Scientist: The target is the S1 motif domain of Streptococcus pneumoniae small ribosomal subunit protein bS1: GDVVTGKVARITSFGAFIDLGGVDGLVHLTELSHERNVSPKSVVTVGEEIEVKILDLNEEEGRVSLSLK

The starting minibinder is: QILALYEALSPEERRLHITFLYKVHRYAQRRGIGEEFTASVSAEELYRFFQSLSPREKRRIPRMSDEELARRLFAWLEENR

A model of the two together, with the target as the first chain:
Amino acid sequence: GDVVTGKVARITSFGAFIDLGGVDGLVHLTELSHERNVSPKSVVTVGEEIEVKILDLNEEEGRVSLSLK
Amino acid sequence: QILALYEALSPEERRLHITFLYKVHRYAQRRGIGEEFTASVSAEELYRFFQSLSPREKRRIPRMSDEELARRLFAWLEENR
């Protein structure tokens, strides 16, 4: 549940990848907004610094799941 | 539409699907094809591939290498496009 700041690195149809300082995290489409039917491009912009909540860390896989909710 | 499909996944399947998305994207980034991959492979296609896997195959995703998983995806895309 910790909140960290990262930089939007890439926007995809399934969400957005956030650069956290050497590791990327993923904000999945289901975690982008409380509003339904919003596109990822309407919520974030590449290069934008945003605060995200960490939902899951998997150190073995180097995988970080994030939320904007 | 795709959002509703994601929301219908069980918590376990959702975690596995997100793991899958992360791993194939990471592979594409490391190969220098991340922009092309993002532009050419839709969320719907990624979902269809994931759902073509048996429950046992889905559970193996975290233990597969990024490359192996991506190779399976690309082979599937060749056959299903």

Every structure and effect on binding here comes from computation, not experiment.

The first design has L3G and A43F. Binder Leu3 rests against target Leu29, Thr30 and Arg36, and binder Ala43 against target Ser13 and Phe14. Should I worry about binding?

Colleague: Yes, it is predicted to worsen, so the starting design remains our baseline. No reliable complex emerges, and neither mutation can be singled out.

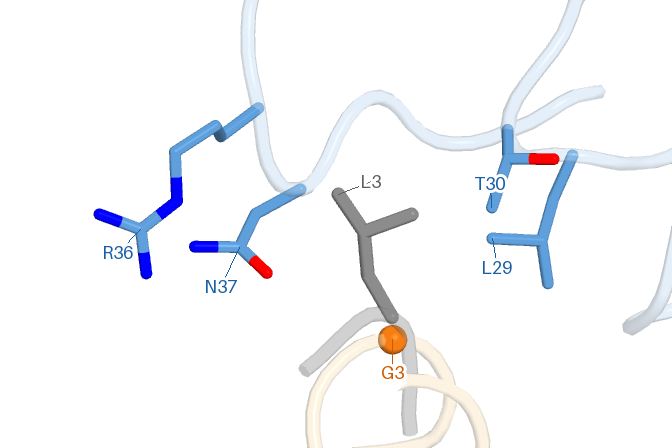
L3G beside target Leu29, Thr30 and Arg36, with the old side chain gray, the new one orange and target residues blue. Each close-up shows one of several predicted models, with close polar atoms joined by dashes; the text goes by what most predictions agree on, which may be fewer bonds.

Scientist: Next come L3I, T19A and L21F. Besides Leu3, the binder gives up Thr19, hydrogen-bonded to target Arg63, and Leu21, against target Phe14. Does this at least match the baseline?

Colleague: No, the prediction falls short. Binder Phe21 adds target His28, but Ile3 holds only target Leu29, and Ala19 lacks the hydrogen-bonding hydroxyl. The losses may outweigh the gain.

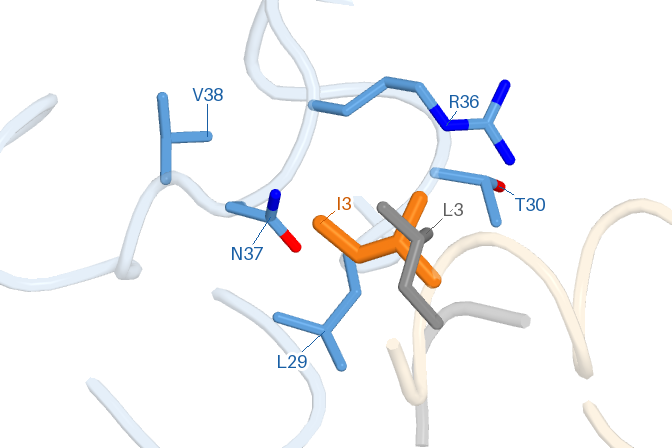
L3I beside target Leu29, Thr30 and Arg36.

Scientist: Does binding survive L3A with E7G? The binder's Leu3 and Glu7 both meet target Arg36, the latter through a salt bridge.

Colleague: No, predicted binding weakens sharply, with no dependable pose. Glycine removes the charge and may loosen the first helix.

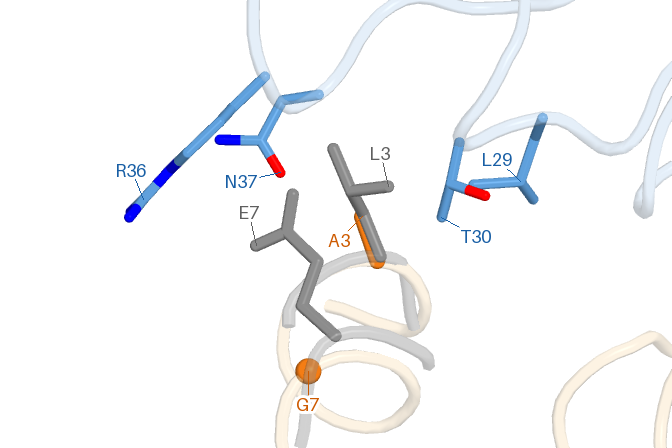
L3A and E7G near target Leu29, Thr30 and Arg36.

Scientist: Binder His25 lies against target Arg10 and Phe17. Should I fear H25D?

Colleague: No, it is predicted to enhance binding, and becomes the baseline. The aspartate keeps the Phe17 contact and forms a salt bridge with Arg10, the likely source of the gain.

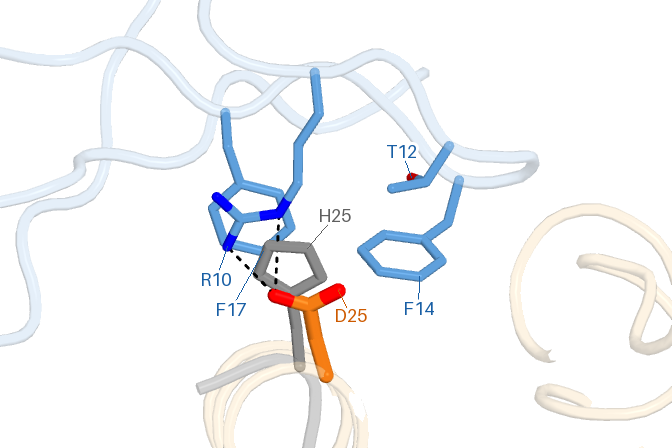
H25D beside target Arg10 and Phe17.

Scientist: Now Q1R, Y6S and Y22E. Binder Gln1 grazes target Asn37, Tyr6 contacts target His28, Leu29 and Thr30, and Tyr22 meets target Phe17, Leu26, Arg63 and nearby backbone. Is this as good as the baseline?

Colleague: No, it is predicted to be far worse, and cannot be placed confidently. Losing both aromatic rings may remove too much packing, though their separate roles are unresolved.

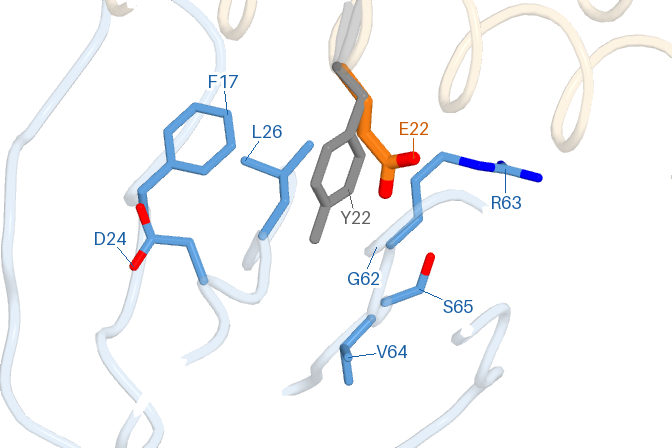
Y22E, laid onto the earlier design's pose, near target Phe17, Asp24 and Arg63.

Scientist: Does binding withstand L3A, Y22N and Q29R? That takes binder Leu3 off target Leu29, Thr30 and Arg36, removes the same Tyr22 ring, and replaces Gln29, which touches target Arg10.

Colleague: Yes, and predicted binding improves greatly, so all three carry forward. Binder Ala3 only skims the target, Asn22 hydrogen-bonds to target Val64's backbone, and Arg29 pairs with target Asp24 despite the positive Arg10 nearby. Binder Arg15 and Ile18 also reach target Arg63 and Ser65. Smaller side chains may let the helices settle differently, but no single mutation earns the credit.

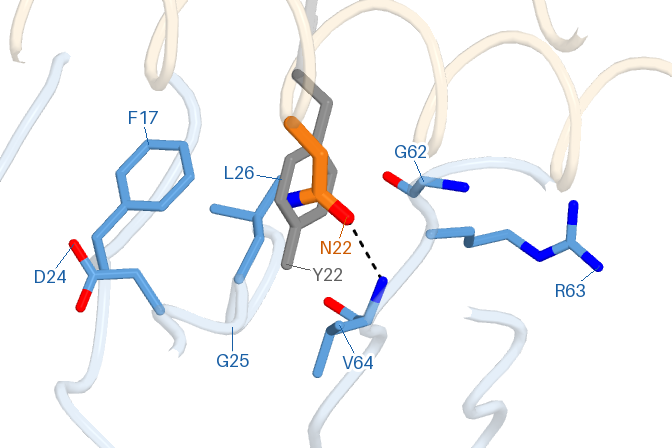
Y22N near target Phe17, Leu26 and Val64.

Scientist: Y6G and D25R replace the binder's tyrosine on target His28 and Thr30 and its aspartate on target Arg10. Is there cause for concern?

Colleague: Yes, modelled binding is much worse, with no trustworthy arrangement. Arginine probably repels Arg10, while glycine gives up the ring's packing.

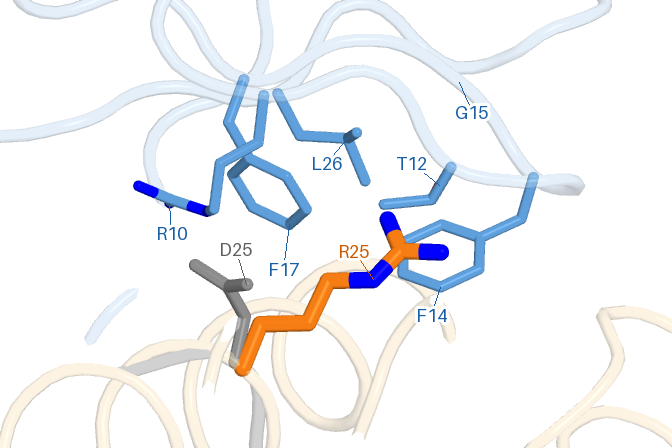
D25R, laid onto the earlier design's pose, near target Arg10 and Phe17.

Scientist: N22Y alone restores tyrosine where the binder's asparagine bonds to target Val64. Does it meet the baseline's standard?

Colleague: No, the prediction falls far below it. Tyrosine regains target Phe17, Leu26 and Arg63 and adds backbone hydrogen bonds, yet binder Glu7, Arg15 and Ile18 lose packing on target Thr30, Arg63 and Ser65. Its bulk may spoil the wider fit, so more local contacts need not help.

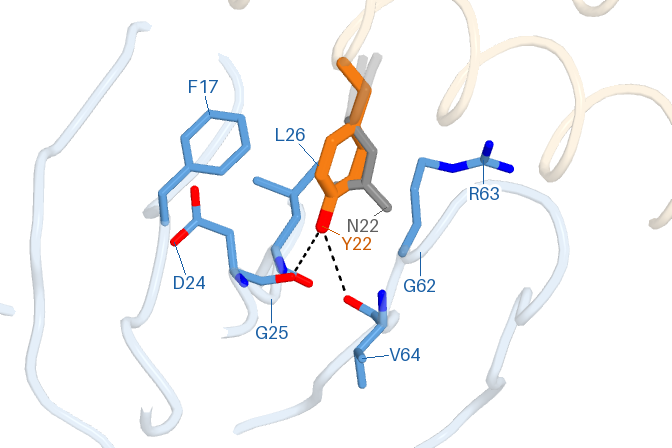
N22Y near target Phe17, Leu26 and Arg63.

Scientist: Binder Leu21 and Leu46 both touch target Phe14, and the former also target Leu26. Does binding come through L21T and L46M intact?

Colleague: No, it is expected to weaken greatly, and the pose is uncertain. Threonine is shorter and more polar, methionine more flexible, so together they may cover this hydrophobic patch poorly.

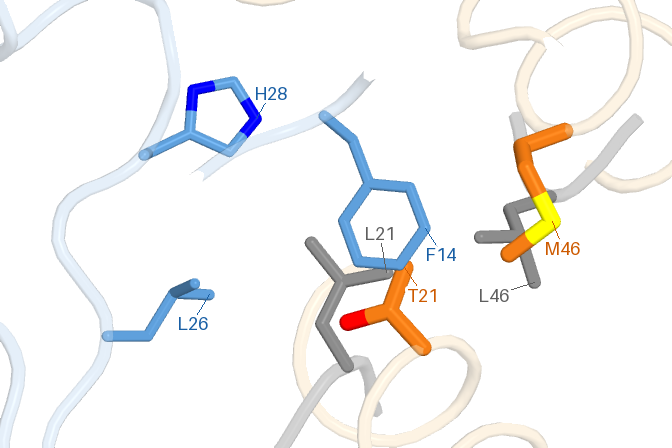
L21T and L46M around target Phe14 and Leu26.

Scientist: Might A3Q and F37L wreck binding? Binder Ala3 brushes target Leu29 and Thr30, while binder Phe37 has no lasting target contact.

Colleague: No, predicted binding is about the same, and the baseline stays. The glutamine packs more fully and bonds to target Asn37's backbone, but lost packing on target Thr12 and Thr30 elsewhere may offset that.

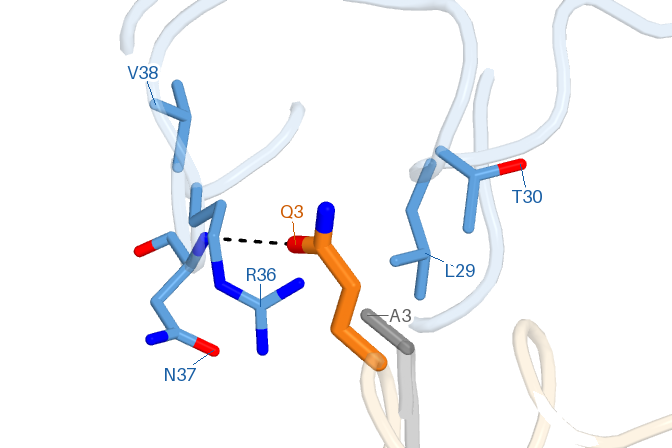
A3Q beside target Leu29, Thr30, Arg36 and Asn37.

Scientist: Take I2V with T38N. Binder Ile2 hardly reaches target Leu29, and binder Thr38 sits on target Thr12. Does this design clear the bar?

Colleague: Yes, it is predicted to surpass the baseline, and replaces it. The valine makes no steady contact and the asparagine still sits on Thr12, so the contacts don't explain the gain.

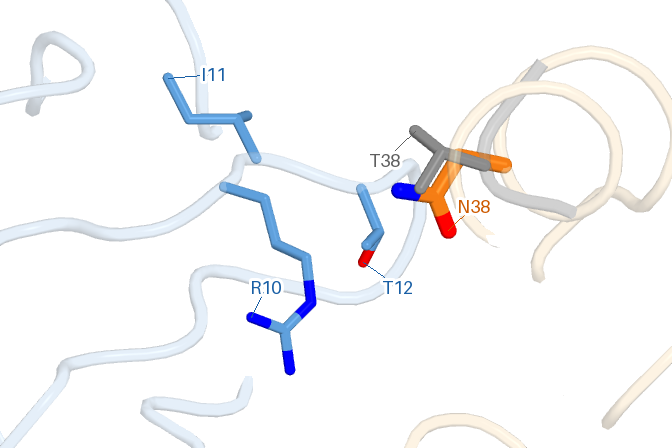
T38N beside target Thr12.

Scientist: Does binding survive N22Y with R29M? The outgoing residues bond to target Val64 and Asp24, respectively.

Colleague: No, computed binding drops steeply. Methionine touches target Arg10 but forms no salt bridge. Tyrosine again gains local contacts while binder Arg15 and Ile18 lose packing, which suggests the same problem of fit.

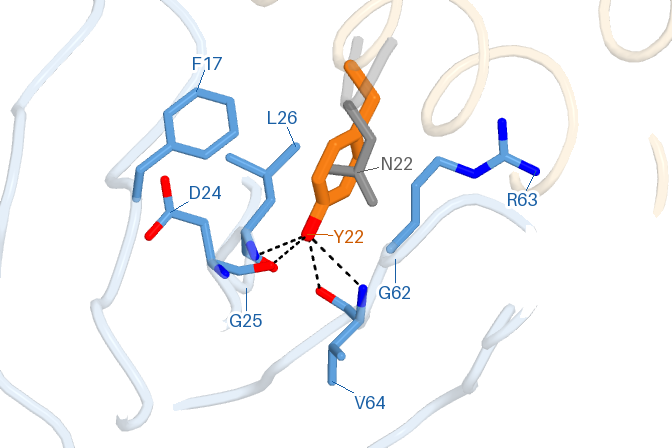
N22Y near target Phe17, Gly25, Leu26 and Arg63.

Scientist: E7D and D25Y alter the binder residues salt-bridged to target Arg36 and Arg10. Should I be worried?

Colleague: Yes, binding is predicted to suffer badly. The binder's shorter Asp7 keeps its bridge but loses target Thr30. Its Tyr25 lies against target Arg10, Phe17 and Asp24, but that packing probably cannot replace the charge pair.

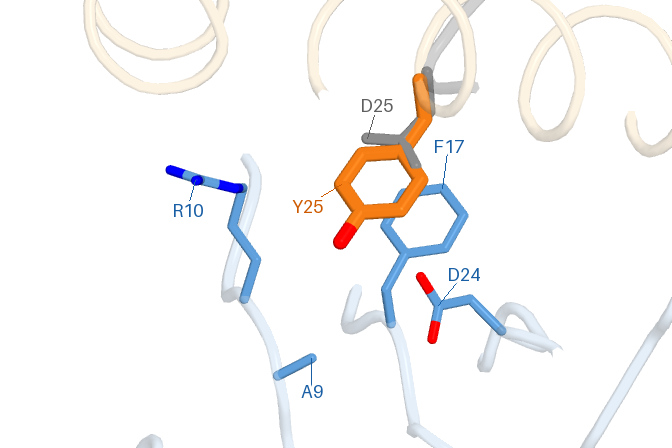
D25Y beside target Arg10, Phe17 and Asp24.

Scientist: Consider Q1S and R29H. Binder Gln1 grazes target Asn37, and binder Arg29 bridges to target Asp24 beside Arg10. Does this measure up to the baseline?

Colleague: Yes, it does better in the prediction, and both mutations are kept. Serine only brushes target Arg36 and Asn37. Histidine stays against Arg10 without the salt bridge, so relief from like-charge repulsion may outweigh that loss, though the mutations aren't separated.

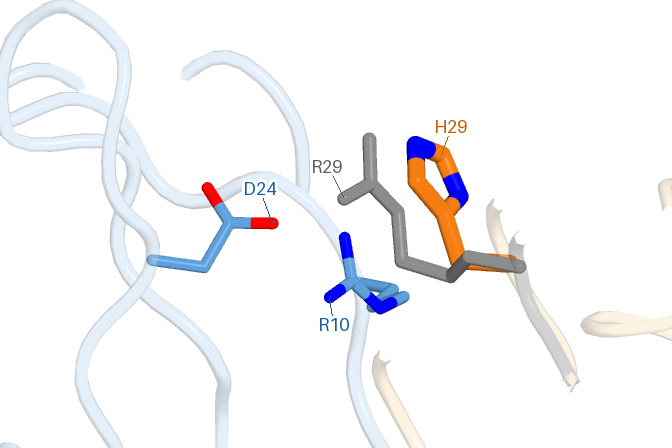
R29H beside target Arg10 and Asp24.

Scientist: Does binding hold up under R26I and L46S? Binder Arg26 just reaches target Gly62, and binder Leu46 rests on target Phe14.

Colleague: No, it is modelled as much weaker. Isoleucine only skims target Arg63, and serine scarcely reaches Phe14. Uncovering that ring is a plausible cause.

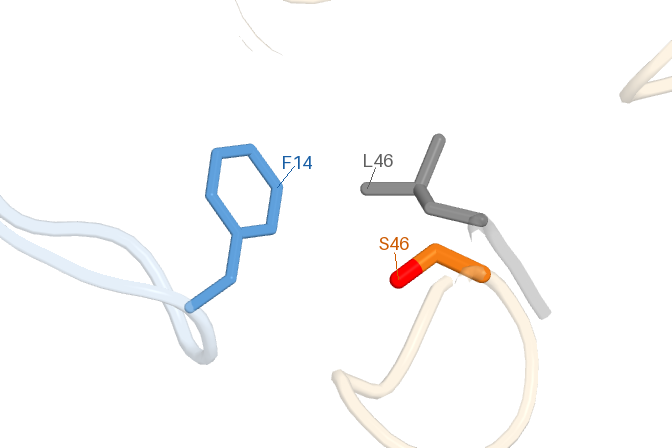
L46S beside target Phe14.

Scientist: What about A3G, L21N and L46F? The binder's alanine lightly touches target Leu29 and Thr30, and both leucines meet target Phe14. Could these damage binding?

Colleague: Yes, a large loss is predicted, with no convincing pose. Polar asparagine and bulky phenylalanine may suit the Phe14 patch poorly, and glycine may destabilize the helix.

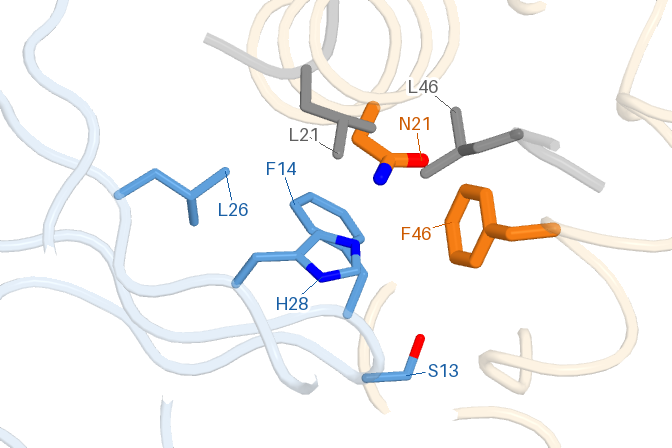
L21N and L46F around target Phe14 and Leu26.

Scientist: Which design is best overall?

Colleague: The one carrying Q1S, I2V, L3A, Y22N, H25D, Q29H and T38N relative to the start. It has a confidently modelled interface and far better predicted binding: SVAALYEALSPEERRLHITFLNKVDRYAHRRGIGEEFNASVSAEELYRFFQSLSPREKRRIPRMSDEELARRLFAWLEENR

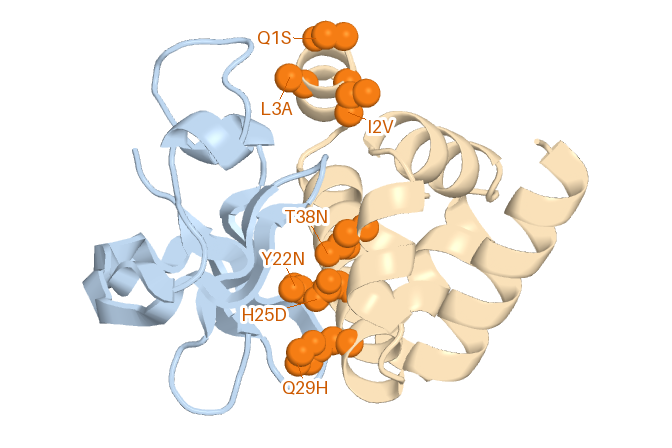
The final complex, with the target pale blue, the binder pale orange and side chains that differ from the start as orange spheres.

Scientist: So what does this target want from a binder?

Colleague: The predictions favor acidic residues facing two target arginines: binder Asp25 at Arg10 and, less directly supported, Glu7 at Arg36. They favor binder Leu21 and Leu46 around target Phe14, with small Ala43 at target Ser13. The best design also keeps Tyr6 and Ile18 against target His28, and Thr19 hydrogen-bonded to target Arg63. At binder position 22, compact asparagine bonded to target Val64's backbone clearly beats tyrosine, while at 29 histidine appears preferable to arginine.

They disfavor positive charge facing target Arg10, polar replacements for the leucines, glycine in the first helix, and bulk that gains local contacts at its neighbors' expense. Most of these preferences are inferred from combined mutations, so those for binder Asp25 and Asn22 are the firmest.